# Nanobody design against a Bacteriovorax ribosomal subunit interface protein

The target is a ribosomal subunit interface protein from an unclassified Bacteriovorax, possibly a single domain of it.

Target sequence: MLNYSLSYHHVDHSKSFEKYLLNKLENMNRLMGNVGSVNLVADRNGQEFSFSARVNGKNGKFYSKADSANVYQAASKVMSRVKAWLQLHK

Starting nanobody, numbered sequentially along the chain: QVQLVESGGGLVQPGGSLRLSCVASGFTSVTVQMNWFRQAPGKEREFVAGVVWFSGRTYYADSVKGRFTVSRDDAKNTVYLQMNSLKPEDTGVYYCKRNAFSPSDNLWGQGTQVTVSS

Structure prediction before any mutation:
């Protein structure tokens, strides 16, 4: 069973942000056959957000992090990299 | 206050049916999955069935495939377990478990007893 998680560090919890991320993950669902977990982290240092993803699966592990003043922009960058990695490591 | 409340357990004869419900309330993170587990006396808690909340995709333990059906009602924040063709080995306490997107909001219910006995 695929396990998703999001951890917040110095960032307020947001159902809207969670729904945004779950929609991204759902759109990649067909690429996730060999994935065991996707662990996401949102962090804030002052006015800068960071977002990271750690993907673990049978075909390898992947990590990506991005920074932005807009947490959605940071997340969009990371989730695109996850999708690209999944496409290469089906 | 965050709660998961199971109901619908009881005593039933072999071959009978029961429908379990689990109502979720008070959460600050979105639900990722709702799962049913069971535990017989002296045994470890085992997975029974589950539903991925956003897609409705379902999963079953091999021992219950074809006999049990898990479903959800998003409007009521409720997950159901329809149990048909019940067997004595289905006896146990059935627990609802909610996996939230934020792991700090994961939660177990208190359980509902199911007894299948002639």
């Amino acid at each position: 069973m695929l396990n998703y998680s999001l951890s917040y560090h110095h960032v307020d919890h947001s159902k809207s942000f969670e729904k945004y991320l779950l929609n991204k993950l759902e759109n990649m669902n067909r690429l996730m056959g060999n994935v065991g977990s996707v662990n996401l982290v949102a962090d804030r240092n002052g006015q800068e957000f960071s977002f990271s993803a750690r993907v673990n699966g049978k075909n390898g592990k992947f990590y990506s992090k991005a920074d932005s003043a807009n947490v959605y922009q940071a997340a969009s960058k990371v989730m695109s990299r996850v999708k690209a990695w999944l496409q290469l490591h089906k | 206050q965050v709660q998961l409340v199971e109901s619908g357990g009881g005593l039933v004869q072999p071959g009978g049916s029961l429908r379990l419900s689990c109502v979720a309330s008070g959460f600050t993170s979105v639900t990722v999955q709702m799962n049913w587990f069971r535990q017989a006396p002296g045994k470890e808690r085992e997975f029974v069935a589950g539903v991925v909340w956003f897609s409705g995709r379902t999963y079953y333990a091999d021992s219950v495939k074809g006999r049990f059906t898990v479903s959800r009602d998003d409007a009521k924040n409720t997950v159901y377990l329809q149990m048909n063709s019940l067997k004595p080995e289905d006896t146990g306490v059935y627990y609802c478990k909610r996996n939230a997107f934020s792991p700090s909001d994961n939660l177990w219910g208190q359980g509902t007893q199911v007894t299948v006995s002639s």

All structures and binding effects here are predicted by computation, not measured in a laboratory.

## The CDR loops along the target's helix and strands

Q: Binder Ser29 in CDR1 hydrogen-bonds to target Glu18, and binder Tyr59 in CDR2 rests on target Met1. Do Ser29Lys and Tyr59Ser leave predicted affinity intact?

A: No, it drops, and no reliable pose emerges. Either lost contact could be responsible. The starting design remains the baseline, the best so far.

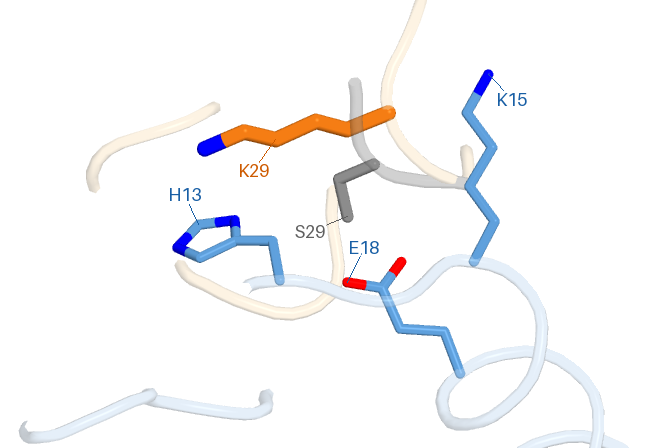
Ser29Lys overlaid on the earlier pose near target His13, Lys15 and Glu18, with the old side chain gray, the new one orange and target residues blue. Dashes in these pictures mark polar contacts in a single prediction; some don't hold up in repeat predictions, and the text doesn't count them.

Q: Binder Pro103 in CDR3 lies against target Ser5. Does Pro103Ser do anything to predicted binding?

A: Not really, it's about neutral, and the baseline stays. Ser103 makes no lasting contact, while binder Phe27 and Val30 let go of target Lys15 and Leu22, respectively. Proline seems dispensable here.

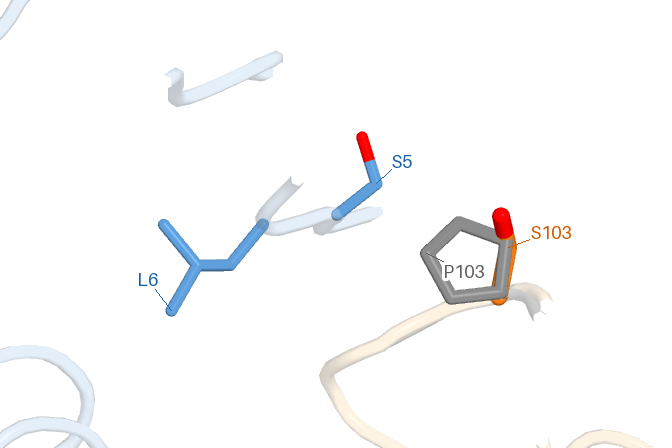
Pro103Ser beside target Ser5 and Leu6.

Q: Binder Phe54 in CDR2 touches target Glu26, and binder Pro103 touches target Ser5. Which direction does predicted binding move with Phe54Ile and Pro103His?

A: Sharply upward, making this candidate the baseline. Ile54 nestles against Lys19, Leu22, Asn23 and Glu26 on the target's helix. His103 keeps the contact with target Ser5 and hydrogen-bonds to Asn3 and the Tyr4 backbone. The binder also gains packing on target Met1 and Leu2. A compact branched side chain may fit the helix better than a ring, but either swap could drive the gain.

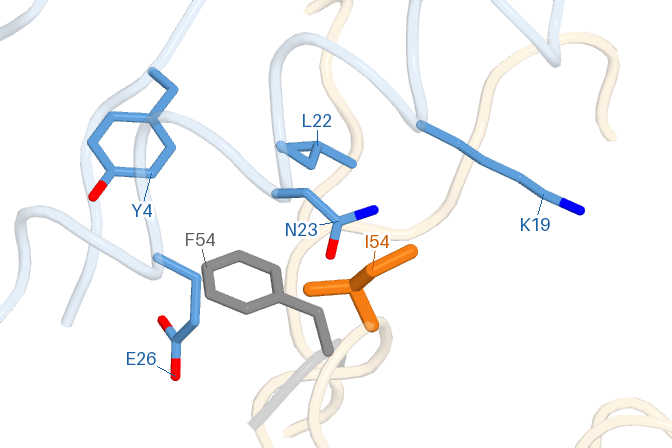
Phe54Ile among target Lys19, Leu22, Asn23 and Glu26.

Q: Binder Arg57 in CDR2 forms a salt bridge with target Glu26 and hydrogen-bonds to Asn29. Binder Phe101 in CDR3 sits among target Tyr4, Ser5, Leu6, Glu18, Leu21, Leu22, Leu25 and Leu40, pairing backbones with Leu6. Does modelled affinity survive Arg57Asn and Phe101Glu?

A: No, it falls steeply, with no dependable pose. Asparagine cannot form the salt bridge, and glutamate brings charge to a leucine-rich pocket; both plausibly hurt.

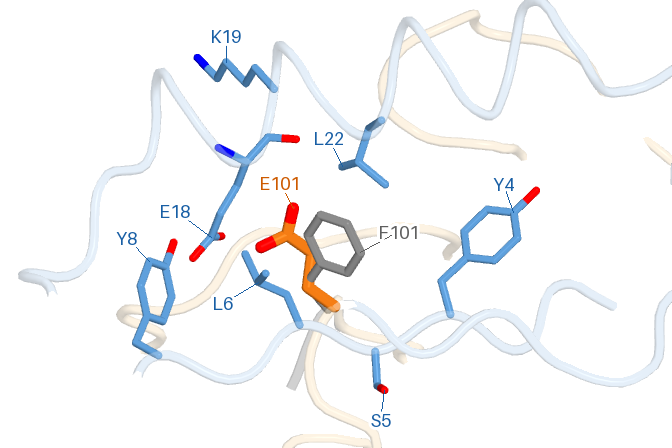
Phe101Glu overlaid on the earlier pose near target Tyr4, Leu6, Glu18 and Leu22.

Q: Binder His103 hydrogen-bonds to target Asn3 and the Tyr4 backbone and touches Ser5. Does His103Tyr affect predicted binding at all?

A: Yes, it strengthens it, and Tyr103 joins the baseline. The tyrosine has no steady contact, but neighboring Ser102 now touches target Tyr8 and hydrogen-bonds to Glu18. Binder Val32 slips off target Leu22, and binder Phe101 off target Leu25. The benefit may come indirectly, through a shift in CDR3.

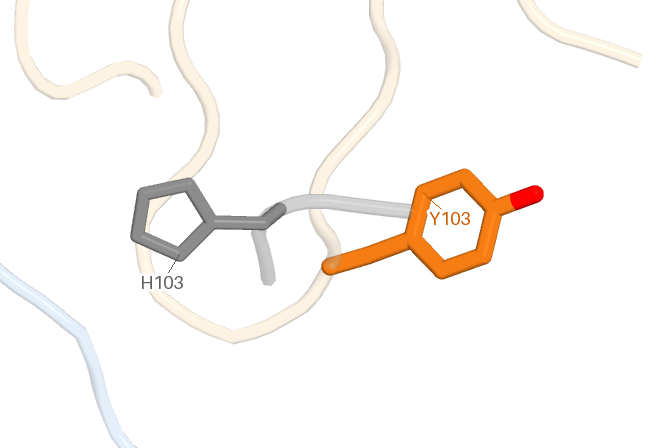
His103Tyr with the old binder overlaid on the new pose, and no target residue close enough to draw.

## Helix contacts and the pocket beside them

Q: Binder Ile54 covers target Lys19, Leu22, Asn23 and Glu26, and binder Ser55 hydrogen-bonds to that same glutamate. Which way does computed binding move with Ile54Leu and Ser55Phe?

A: Far downward, so the baseline holds. Leu54 reaches only target Leu22. Phe55 lies on target Leu22, Asn23 and Glu26 but cannot supply serine's hydroxyl, and several contacts with target Leu2 vanish. The added bulk may tilt the binder.

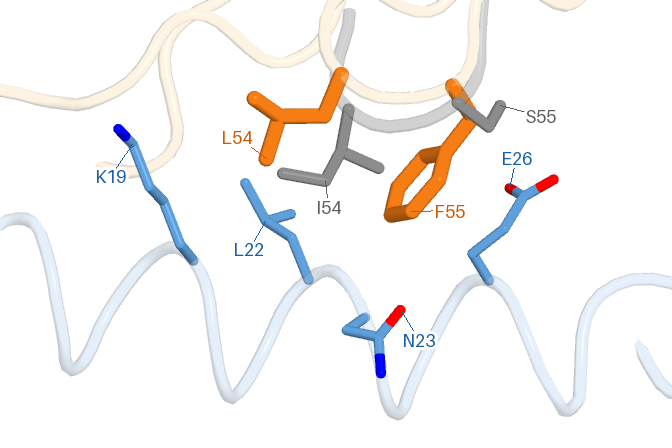
Ile54Leu and Ser55Phe facing target Lys19, Leu22, Asn23 and Glu26.

Q: Binder Val32 in CDR1 touches target Leu2, while binder Phe101 fills the pocket between the target's strands and helix. Do Val32Ile and Phe101Ala preserve predicted affinity?

A: No, it plunges, and the pose becomes uncertain. Alanine probably leaves the pocket empty, though isoleucine may also crowd its surroundings.

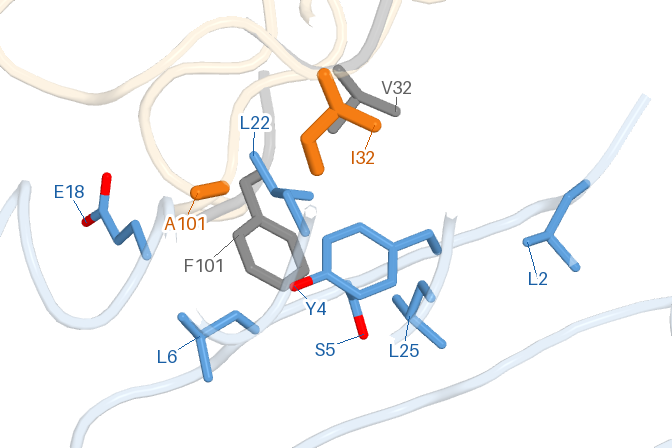
Phe101Ala and Val32Ile with target Leu2, Tyr4, Leu6, Leu22 and Leu25.

Q: Binder Asn99 in CDR3 only grazes target Leu2. Does Asn99Glu do anything to expected binding?

A: Yes, it weakens it greatly, leaving no credible pose. So light a contact hardly explains this. Perhaps asparagine supports the loop's shape, or the space suits only a small, neutral residue.

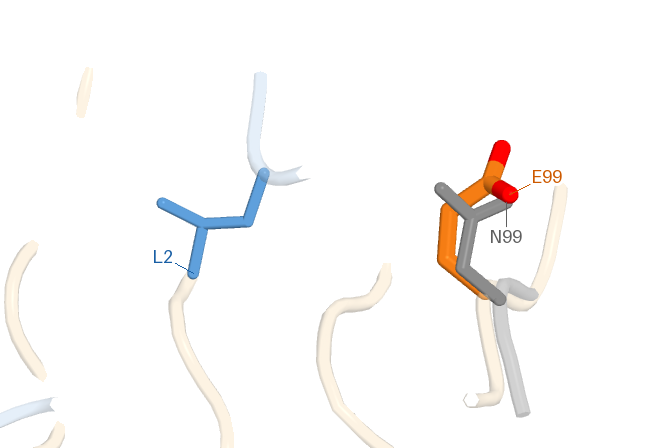
Asn99Glu overlaid on the earlier pose near target Leu2.

Q: Binder Ser102 lies on target Leu6 and Tyr8 and hydrogen-bonds to Glu18. Where does predicted binding go with Ser102Ile?

A: Steeply downward. Ile102 keeps the packing but has no hydroxyl for target Glu18, which also loses its bond to binder Ser29. In this version of the loop, packing apparently cannot make up for those bonds.

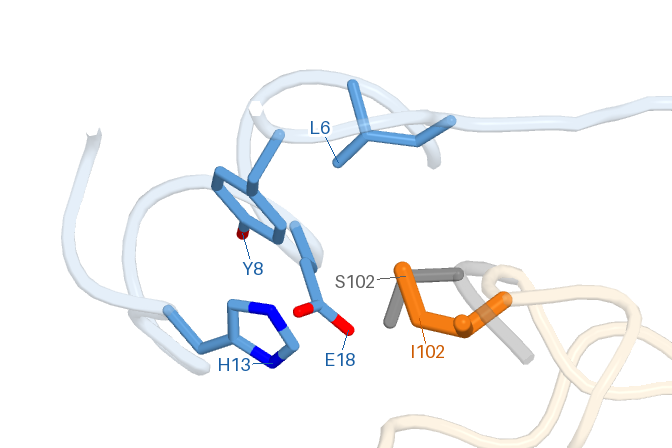
Ser102Ile near target Leu6, Tyr8, His13 and Glu18.

Q: Binder Val32 rests on target Leu2, and binder Ile54 on the target's helix around Leu22. Do Val32Asn and Ile54Asp leave modelled affinity intact?

A: No, it drops heavily. The binder takes a different pose, in which neither new residue holds a contact. Polar groups likely suit these leucine surfaces poorly, and target Glu26 may repel aspartate.

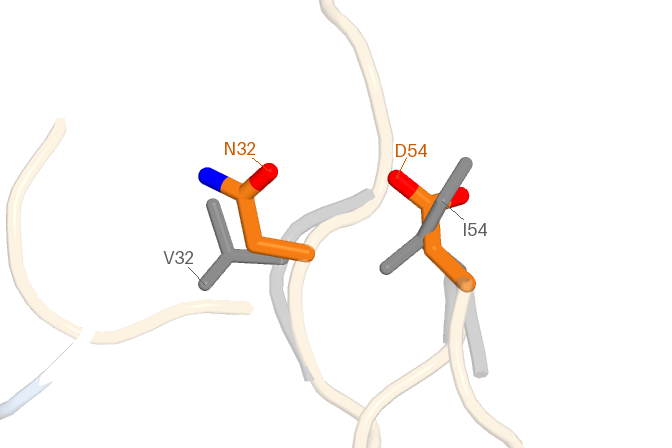
Ile54Asp and Val32Asn with the old binder overlaid on the new pose, and no target residue close enough to draw.

## Loop bases and the target's N-terminus

Q: Binder Phe27 in CDR1 just brushes target Lys15. Does Phe27Ala matter to predicted binding?

A: Yes, it weakens it. Ala27 has no steady contact, and binder Val32 picks up target Leu22. These changes explain little; the ring may brace CDR1 from within.

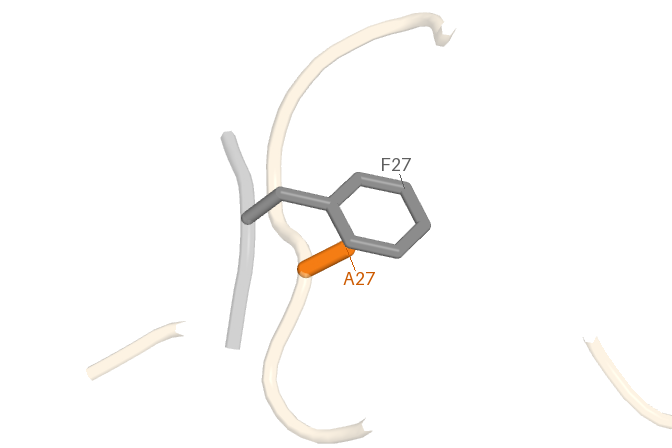
Phe27Ala, with no target residue close enough to draw.

Q: Binder Met34 in CDR1 has no regular target contact, and binder Asn99 skims target Leu2. Which direction does computed binding take with Met34Ile and Asn99Arg?

A: Sharply downward, without a trustworthy pose. Like glutamate, arginine may be too long or too charged for position 99. Position 34 usually faces a nanobody's core, so that swap could disturb the loop too.

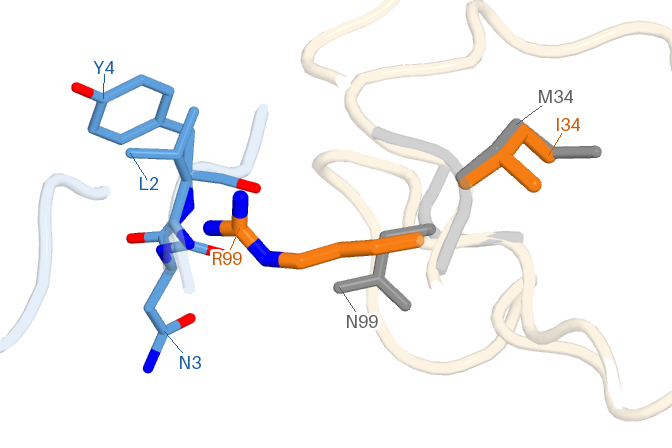
Asn99Arg and Met34Ile overlaid on the earlier pose near target Leu2, Asn3 and Tyr4.

Q: Binder Ala100 in CDR3 lightly touches target Tyr4. Does Ala100Gly leave predicted affinity intact?

A: No, it drops. Gly100 still grazes target Tyr4, but binder Ser102 loses target Tyr8, and both binder Ser29 and Ser102 lose their bonds to target Glu18. Glycine's flexibility may let the loop shift away from an arrangement that suits Ser102.

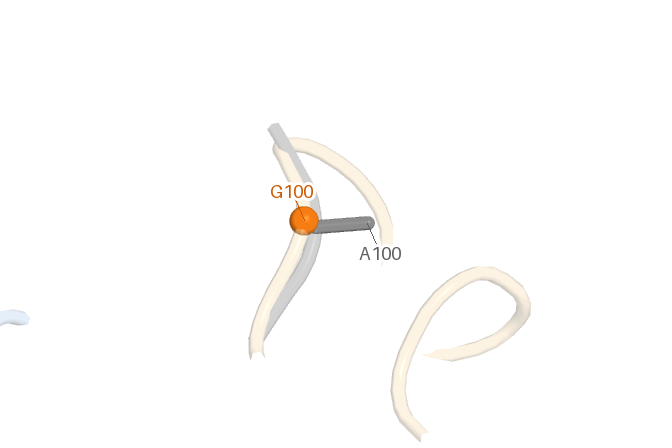
Ala100Gly, with no target residue close enough to draw.

Q: Binder Val32 packs against target Leu2, which binder Asn99 only brushes. Do Val32Leu and Asn99Ile change expected binding at all?

A: Yes, they weaken it greatly. Leu32 trades target Leu2 for Tyr4 and Leu22, and Ile99 finds no steady partner. The cause could be either swap, but extra hydrophobic bulk here brings no predicted reward.

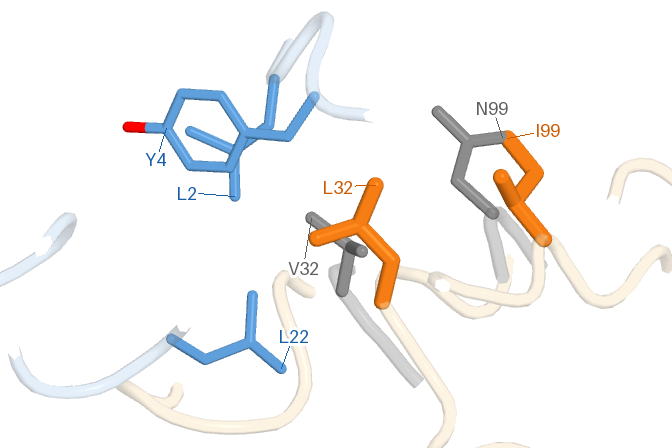
Val32Leu and Asn99Ile near target Leu2, Tyr4 and Leu22.

Q: Binder Gln33 in CDR1 lies on target Met1 and Leu2 and hydrogen-bonds to the Leu2 backbone. Binder Val52 in CDR2 also touches target Leu2. Which way does predicted binding move with Gln33Gly and Val52Arg?

A: Far downward, and no convincing pose remains. Glycine has no side chain to hold the target's N-terminus, and arginine probably fits badly against leucine.

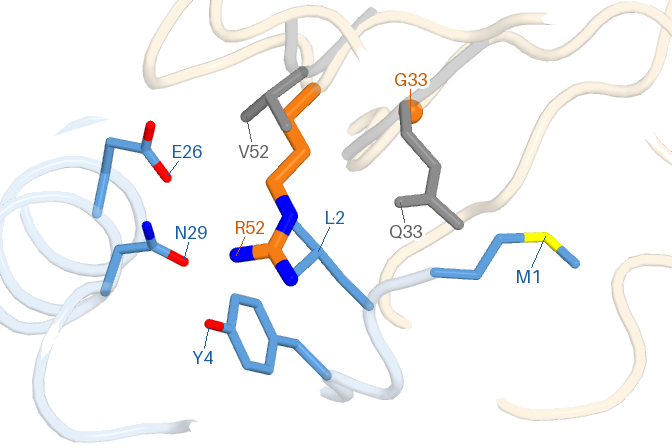
Val52Arg and Gln33Gly overlaid on the earlier pose near target Met1, Leu2, Tyr4 and Glu26.

## CDR2 and the CDR3 tip

Q: Binder Ile54 spans the target's helix from Lys19 to Glu26, where binder Ser55 makes a hydrogen bond. Does modelled affinity withstand Ile54Gln and Ser55Asp?

A: No, it falls steeply. Gln54 touches only target Leu22, and Asp55 puts a negative charge beside target Glu26. Reduced packing and repulsion are both likely costs. The baseline still carries Ile54 and Tyr103 as its only swaps.

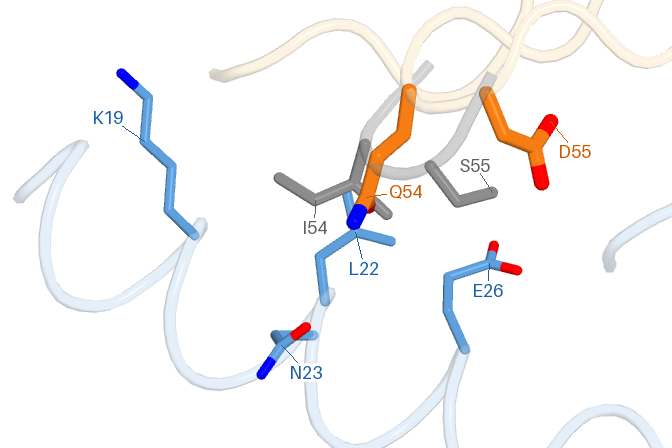
Ile54Gln and Ser55Asp beside target Lys19, Leu22, Asn23 and Glu26.

Q: Binder Ala100 grazes target Tyr4, while binder Ser102 touches target Leu6 and Tyr8 and bonds to Glu18. Do Ala100Gly and Ser102Ile together do anything to predicted binding?

A: Yes, they strengthen it, although each hurts alone, and both enter the baseline. Gly100 still skims target Tyr4, Ile102 rests on Tyr8, and binder Val32 gains target Leu22. Target Glu18 loses its bonds to binder positions 29 and 102. The contacts do not explain the gain, but glycine may give the backbone freedom to accommodate a branched isoleucine.

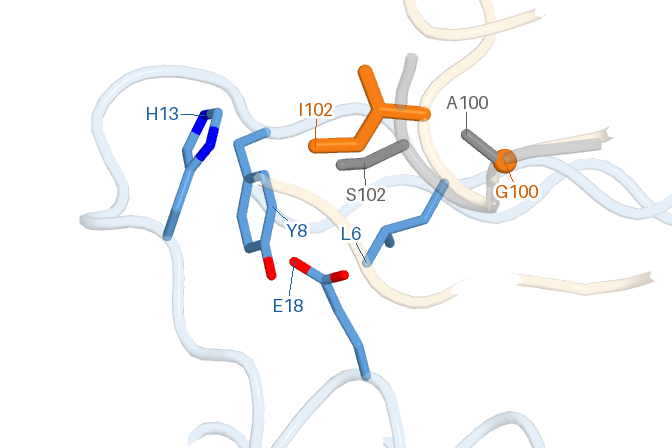
Ser102Ile and Ala100Gly near target Leu6, Tyr8, His13 and Glu18.

Q: Binder Ile54 lies along the target's helix, and binder Ile102 on target Tyr8. Which direction does computed binding move with Ile54Phe and Ile102Ser?

A: Steeply downward, with no reliable pose. This restores the unfavorable Gly100 and Ser102 pairing, and the ring at 54 may add a poor fit to the helix.

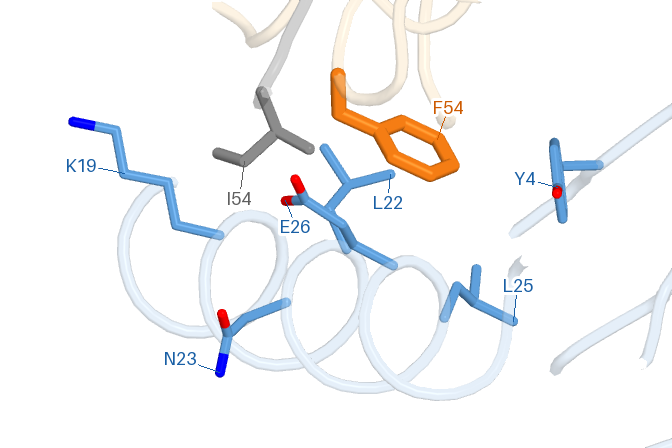
Ile54Phe near target Lys19, Leu22, Asn23, Leu25 and Glu26.

Q: Binder Val32 touches target Leu2 and Leu22, and binder Phe101 occupies the pocket lined by target Tyr4, Leu6, Leu21, Leu22 and Leu40. Do Val32Met and Phe101Gly leave predicted affinity intact?

A: No, it drops greatly, and the binder finds no settled pose, so the baseline stands. An emptied pocket is the likeliest cause, though the longer methionine may contribute.

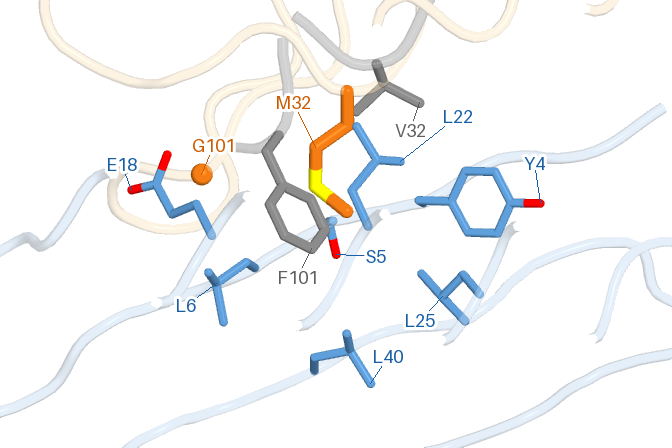
Phe101Gly and Val32Met with target Tyr4, Leu6, Leu22, Leu25 and Leu40.

## The whole interface

The best design carries Phe54Ile, Ala100Gly, Ser102Ile and Pro103Tyr. It has a confidently modelled interface and is predicted to bind far better than the start.

Final sequence: QVQLVESGGGLVQPGGSLRLSCVASGFTSVTVQMNWFRQAPGKEREFVAGVVWISGRTYYADSVKGRFTVSRDDAKNTVYLQMNSLKPEDTGVYYCKRNGFIYSDNLWGQGTQVTVSS

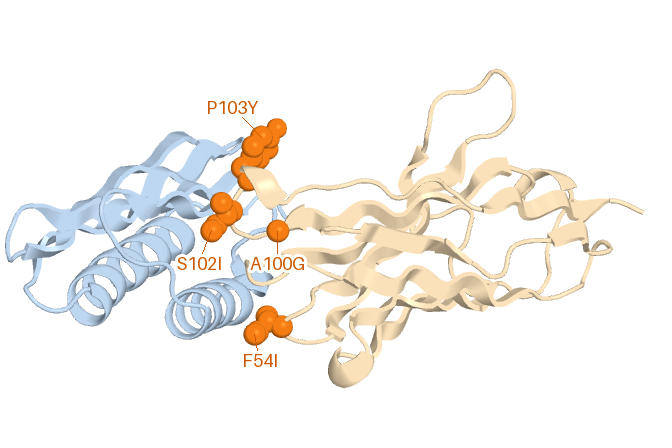
The final complex, with the target pale blue, the binder pale orange and side chains that differ from the start as orange spheres.

The predictions favor a large hydrophobic anchor, binder Phe101, between the target's strands and helix, with its backbone bonded to target Leu6. Along the helix they favor compact, branched Val30 and Ile54 on the binder, with a small hydrogen-bond donor, Ser55, and a positive charge, Arg57, facing target Glu26. At the target's N-terminus, binder Val32 and Val52 cover Leu2, Gln33 bonds to its backbone, and framework Phe37 and Phe47 cradle Met1. Most of these preferences rest on paired swaps, and Val30 and the framework rings are never varied.

Loop shape seems to matter too. The predictions favor keeping binder Phe27 and Asn99 and choosing Tyr103 over histidine, despite little direct contact, and they favor Gly100 and Ile102 only as a pair. They argue against shrinking or charging the anchor, placing acidic residues near target Glu26, and putting long or charged side chains around target Leu2.